Mutating a minibinder against an SCP domain-containing protein

The starting design is a 65-residue minibinder that lays a short strand alongside a strand of its target, an SCP domain-containing protein from Acrocarpospora, with the binder's first and third helices resting on the surrounding surface.

Target sequence, possibly one domain of the protein: MRFVATSALLAVGLMPAVAQASVEPPPGLKDQTLASANSNRAKYGARPLAWSDALYPAADQWARGCRFQHPRTAGRYGESLFATYGATSATAALTDAFKSWMSEASSYNYNNPGFSGATGNFTQVVWKSTTKLAIAVAQCPAGSIFPFASYFVVARYSPPGNVTGQFPQNVGRRVA

Starting design: MPKFHINNEEEAEFIKKLWEALKKYKGNEEEREKAEREARDFFAANGFSEEEFRELWKDFKEYLR

Predicted starting complex, target first:
């Protein structure tokens, strides 16, 4: 005999008034993210990414932690980080993040393809077999990443890029 | 702009170590001048232009006051 009859009472009396609310990106973040990523991907012959609702909540949580590091968890995602002080808005910080990541293109050696810390953000942006992206942008207090208040940008890609042995077929030359 | 930014963990660690070291000189004018010389050398060694250094250092000095 199970005392589960009180489970219906328990469920009603203990019904969580606080199911964790879904985390949604601020208005415009999704559209700007996709516009920025996909305009750069087109220049390198990669198909457009779609937004990932699945990746966003954890990326947002990580960004709000305001620690400039990759988490230690083995990810089923690629991750790129960016932080800046002096940006006037989250929108400006996101623009600057893609500019910084794509600036690495000039260091990528197509004659010796592979991972490098100097090019890993570029190669992930343009990684052909990646299909989805989410980006979170957090405002970070003075003394967290910089002595000043800053923006922290966390991008997560699925499937992950930068897979050893797969660079030649996934990182195209500039076509536009 | 020269915007001040980082995009990898090595840069982040350099920035953290720099501003922790500069805090040691807080409140002492002679030590503050020493900190500025060390910061200039550090930023130059890490590829920052003189203009970028001057803009960042102005804000750092206000933080260190």
């Amino acid at each position: 005999m199970r005392f589960v009859a009180t489970s219906a009472l328990l469920a009603v009396g203990l019904m969580p008034a606080v199911a964790q609310a879904s985390v949604e990106p601020p208005p415009g973040l999704k559209d700007q993210t996709l516009a920025s990523a996909n305009s750069n991907r087109a220049k390198y012959g990669a198909r457009p990414l779609a937004w990932s609702d699945a990746l966003y909540p954890a990326a947002d949580q990580w960004a709000r932690g305001c620690r400039f590091q990759h988490p230690r968890t083995a990810g089923r995602y690629g991750e790129s980080l960016f932080a800046t002080y002096g940006a006037t808005s989250a929108t400006a910080a996101l623009t600057d993040a893609f500019k910084s990541w794509m600036s690495e293109a000039s260091s990528y050696n197509y004659n010796n393809p592979g991972f490098s810390g100097a090019t890993g953000n570029f190669t992930q942006v343009v990684w052909k077999s990646t299909t989805k992206l989410a980006i979170a942008v957090a405002q970070c207090p003075a003394g967290s990443i910089f002595p000043f208040a800053s923006y922290f940008v966390v991008a997560r890609y699925s499937p992950p890029g930068n897979v050893t042995g797969q660079f030649p077929q996934n990182v195209g030359r500039r076509v536009a | 702009m020269p915007k001040f930014h980082i995009n990898n963990e090595e840069e982040a660690e350099f920035i953290k170590k720099l501003w922790e070291a500069l805090k040691k000189y807080k409140g002492n004018e002679e030590e503050r001048e020493k900190a500025e010389r060390e910061a200039r050398d550090f930023f130059a060694a890490n590829g920052f232009s003189e203009e970028e250094f001057r803009e960042l250092w102005k804000d750092f000095k206000e933080y260190l006051r």

Binder F4 and I6 form backbone hydrogen bonds with the target strand running from A83 to Y85. On either side, binder K3 makes a salt bridge with target D96, and binder N7 hydrogen-bonds to target S100, E104 and N121. The first helix meets the target loops at F68 to H70 and G143 to P147, while the third lies against target Y85, P147 and F148.

All structures and outcomes here are computed from models of the interface, not measured. Every mutation is in the binder, and each variant is built on, and compared with, the best design so far.

1. Q: What does Y63->N, in the third helix, do? A: The variant ranks about the same and is not kept. The tyrosine lies against target P147 and F148, whereas the smaller, polar asparagine reaches only F148. The ring's contact with P147 appears dispensable.

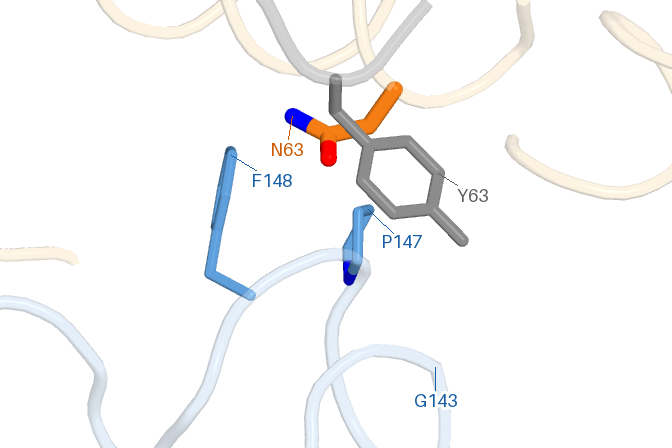
Y63->N beside target G143, P147 and F148, with the old side chain in gray, the new one in orange and target residues in blue. Only one of the repeated predictions is pictured each time, with dashes for its possible hydrogen bonds; the text follows the consensus of the predictions, so the two can differ.

2. Q: How does I6->V/E9->N, in the strand and first helix, fare? A: It ranks far lower and is discarded. Before the change, I6 sits among target F68, A83 and F146, and E9 rests against target Q69 and H70, hydrogen-bonding to the H70 backbone. Afterwards, the binder cannot be placed reliably. Both side chains get shorter and may fall short of their partners, but the blame cannot be divided.

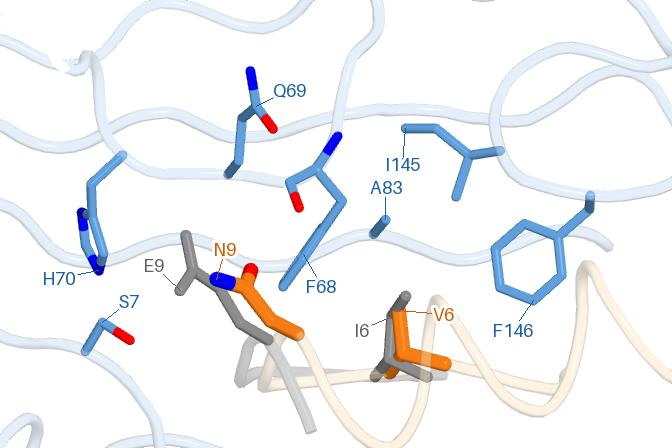
I6->V/E9->N with target F68, Q69, H70, A83, I145 and F146.

3. Q: What follows from N7->H, in the loop after the strand? A: The design ranks lower, so asparagine stays. Histidine retains the backbone hydrogen bond to target N121 but loses the bonds to S100 and E104. Binder F4 also loses its backbone bonds to target T84 and Y85, and binder I6 its side-chain contact with A83. The bulkier ring may be pushing the paired strands apart.

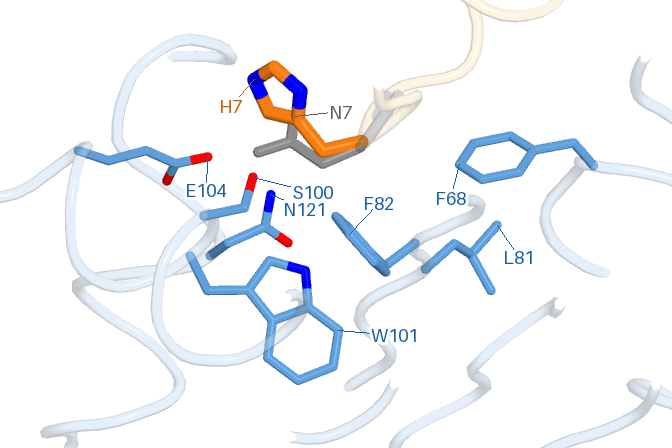
N7->H near target F82, S100, W101, E104 and N121.

4. Q: Does E55->Y, in the third helix, change the ranking? A: It stays about level, and the mutation is not adopted. Neither glutamate nor tyrosine makes lasting contact with the target, so the aromatic ring presumably has nothing to work with.

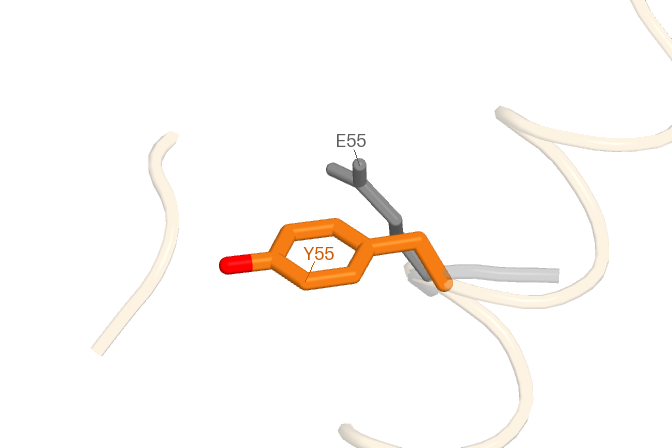
E55->Y, with the old binder laid onto the new pose and no target residue near enough to draw.

5. Q: How does I6->F, in the strand, compare? A: This variant ranks lower and is dropped. Phenylalanine keeps the contacts with target F68, A83 and F146, along with the backbone pairing, and also reaches I145. Binder N7 gains contact with target W101, but binder L56 leaves target Y85. A plausible reading is that the larger ring shifts the binder: touching more residues need not mean fitting better.

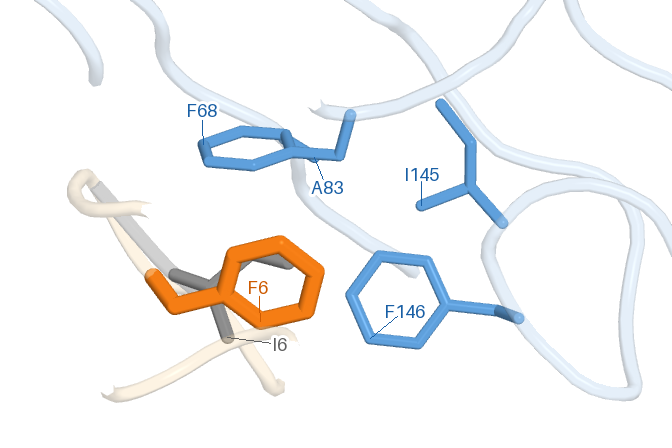
I6->F among target F68, A83, I145 and F146.

6. Q: What happens with F60->Y, in the third helix? A: The ranking hardly moves, and phenylalanine remains. The original ring touches target P147 and F148, while tyrosine touches only P147. Its added hydroxyl finds no hydrogen-bond partner on the target, which may be why it offers no advantage.

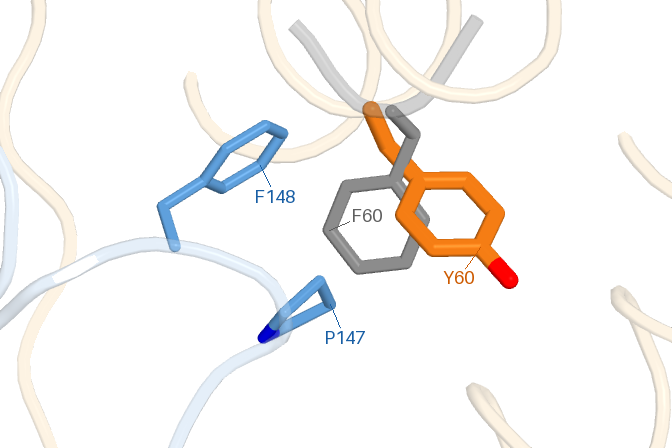
F60->Y beside target P147 and F148.

7. Q: What is the effect of D59->S, one residue earlier? A: The two designs rank about equally, so aspartate stays. Aspartate hydrogen-bonds to target Y85 and leans on both Y85 and F148; the shorter serine keeps only F148. That hydrogen bond seems to be worth little, perhaps because water can substitute for it.

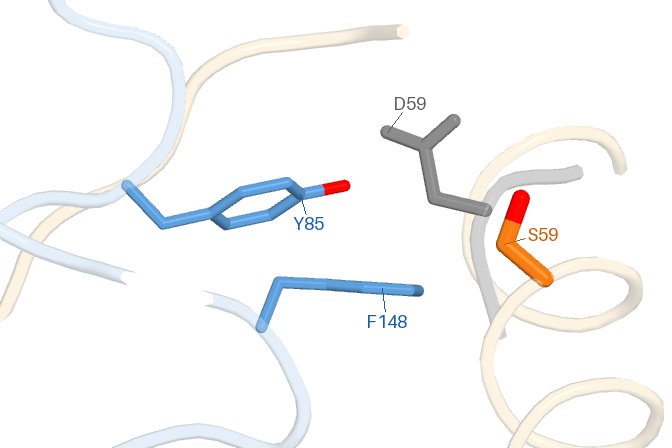
D59->S beside target Y85 and F148.

8. Q: Where does N7->T, in the loop after the strand, land? A: It ranks on a par with the best design so far and is not retained. Threonine gives up the hydrogen bonds to target S100, E104 and N121 and only grazes its neighbours, while binder H5 picks up a bond to S100. That may compensate. Together with the histidine variant, this suggests that staying compact matters more here than keeping asparagine's particular bonds.

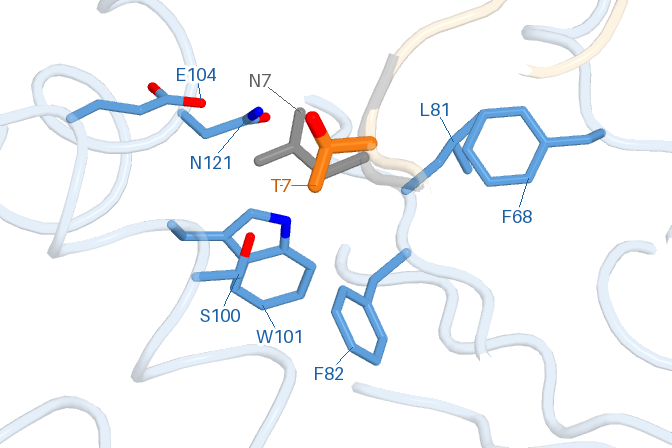
N7->T near target F82, S100, W101, E104 and N121.

9. Q: What does Y63->A, in the third helix, do? A: It ranks far higher and becomes the best design so far. Alanine lets go of target P147 and keeps F148. Asparagine did the same without any gain, so the contacts do not explain the difference. Possibly a small, nonpolar residue that favors helices settles against F148 better than either a bulky ring or a polar amide.

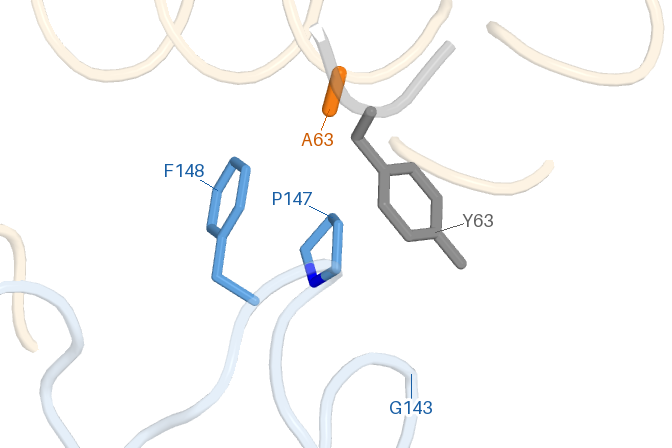
Y63->A beside target G143, P147 and F148.

10. Q: How does H5->S/G27->D, in the strand and a loop, fare? A: The variant ranks higher, and both mutations are carried forward. Serine touches target F82 and T84 just as histidine does, and position 27 stays clear of the target as either glycine or aspartate. The contacts reveal no cause, and neither mutation can be credited alone.

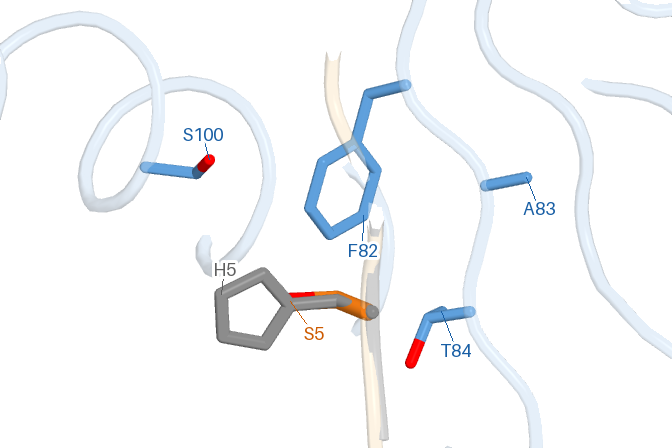
H5->S beside target F82, A83, T84 and S100.

11. Q: What comes of E9->D/L56->A, in the first and third helices? A: The design ranks far lower, and the pair is rejected. Aspartate loses glutamate's hydrogen bond to the target H70 backbone and only brushes F68, Q69 and H70. Alanine scarcely reaches target Y85, which leucine rests against, although binder F60 now touches that ring. Lost reach at either site could be responsible.

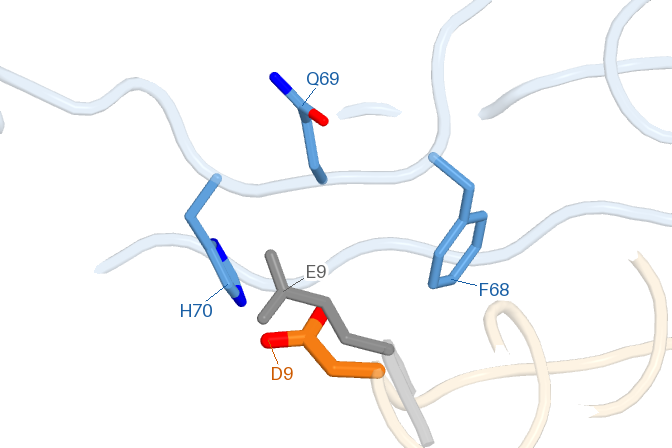
E9->D near target F68, Q69 and H70.

12. Q: What about L56->S, in the third helix? A: This ranks far lower, so leucine stays. The small, polar serine makes only glancing contact with target Y85. Binder D59 also loses its hydrogen bond and packing with Y85, and binder N7 loses a contact with target W101. Since D59->S gave up Y85 harmlessly, leucine's hydrophobic bulk is the likelier key, and its removal may have hurt the previous variant too.

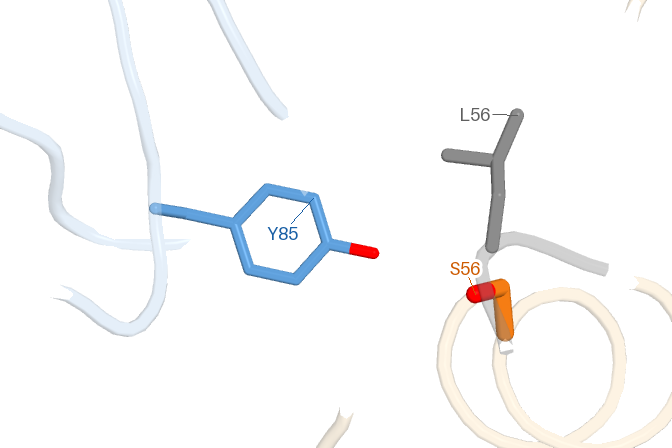
L56->S beside target Y85.

13. Q: How does I6->Q, in the strand, turn out? A: It ranks far lower and is set aside. Isoleucine fills the nonpolar patch formed by target F68, A83 and F146; with glutamine, the model finds no dependable binding position. Burying a polar amide among these residues is probably costly.

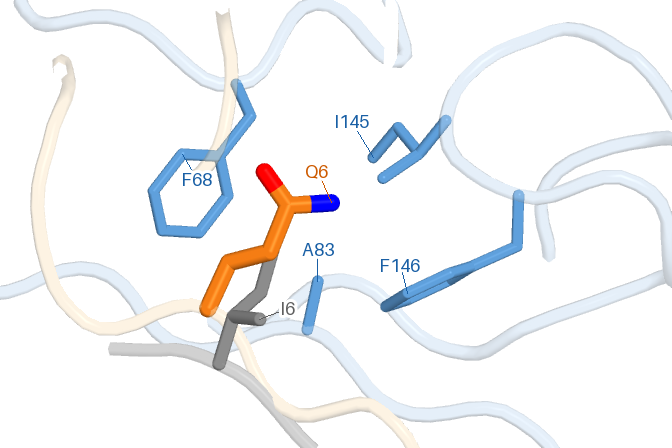
I6->Q with target F68, A83, I145 and F146.

14. Q: What does I15->V, in the first helix, change? A: The variant ranks lower and is not kept. Both side chains touch target F146, so the contacts alone do not account for it. Valine is one carbon smaller and may cover the ring less fully.

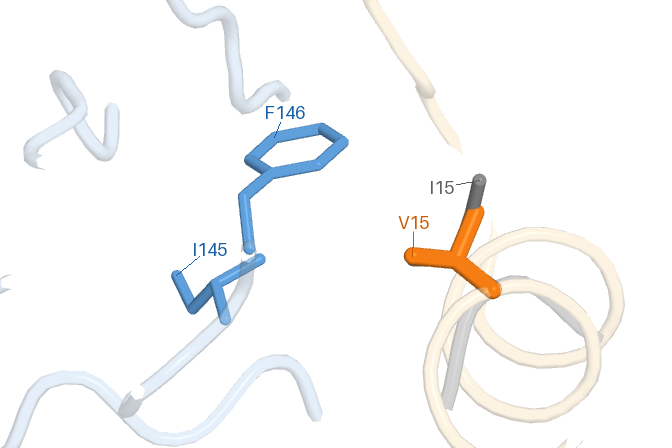
I15->V beside target I145 and F146.

15. Q: And A12->S, a turn earlier in that helix? A: It ranks lower, leaving alanine in place. The contact with target F68 persists, but serine brings a hydroxyl up to a nonpolar ring without gaining a hydrogen bond to the target. That mismatch, or serine's weaker preference for helices, could explain the drop.

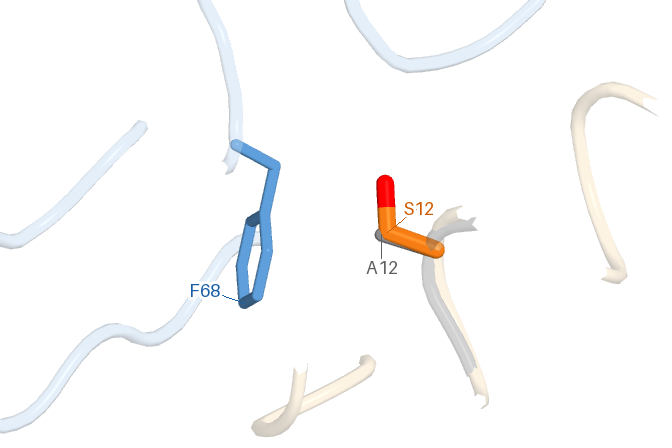
A12->S beside target F68.

16. Q: What results from P2->G, in the N-terminal loop? A: The design ranks higher, and the mutation is kept. Proline touches target T84, A87 and D96, whereas glycine only skims Y85 and G86. Meanwhile, binder S5 gains a hydrogen bond to target T84. A more flexible backbone may let the neighbouring strand settle closer.

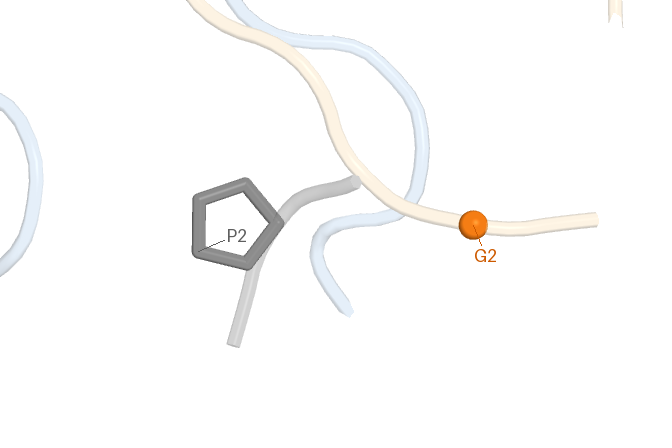
P2->G, with the old binder laid onto the new pose and no target residue near enough to draw.

The best design overall carries P2->G/H5->S/G27->D/Y63->A. It ranks far higher than the start, and its interface is predicted with confidence.

Final design: MGKFSINNEEEAEFIKKLWEALKKYKDNEEEREKAEREARDFFAANGFSEEEFRELWKDFKEALR

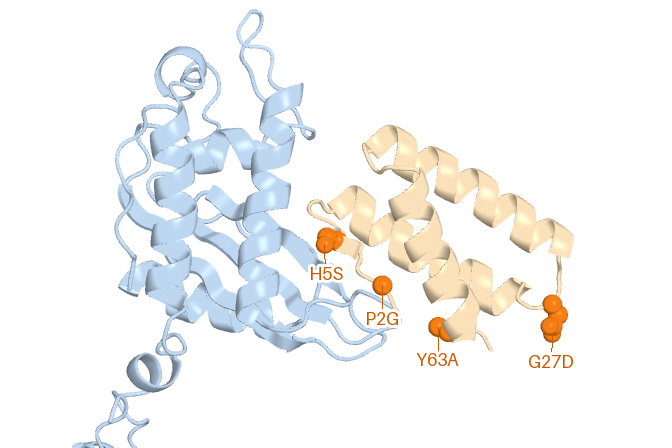
The final complex, with the target in pale blue, the binder in pale orange and the side chains that differ from the start as orange spheres.

For this target, the predictions favor a binder strand paired with target A83 to Y85, supported by well-fitted hydrophobic side chains. On the binder, that means isoleucine at 6 for target F68, A83 and F146, leucine at 56 for Y85, isoleucine at 15 for F146, and alanine at 12 for F68. They also favor alanine at 63 beside F148, glycine at 2, and a compact residue such as asparagine or threonine at 7.

Serine at 5 and aspartate at 27 are supported only as a pair. Glutamate at 9 is the cautious choice, though it is never mutated alone. Binder K3, F4 and W19 also contact the target but go untested, while positions 55, 59 and 60 tolerate the substitutions tried. The predictions argue against polar residues at 6, 12 and 56, bulky rings at 6 and 7, and trimming the side chain at 15.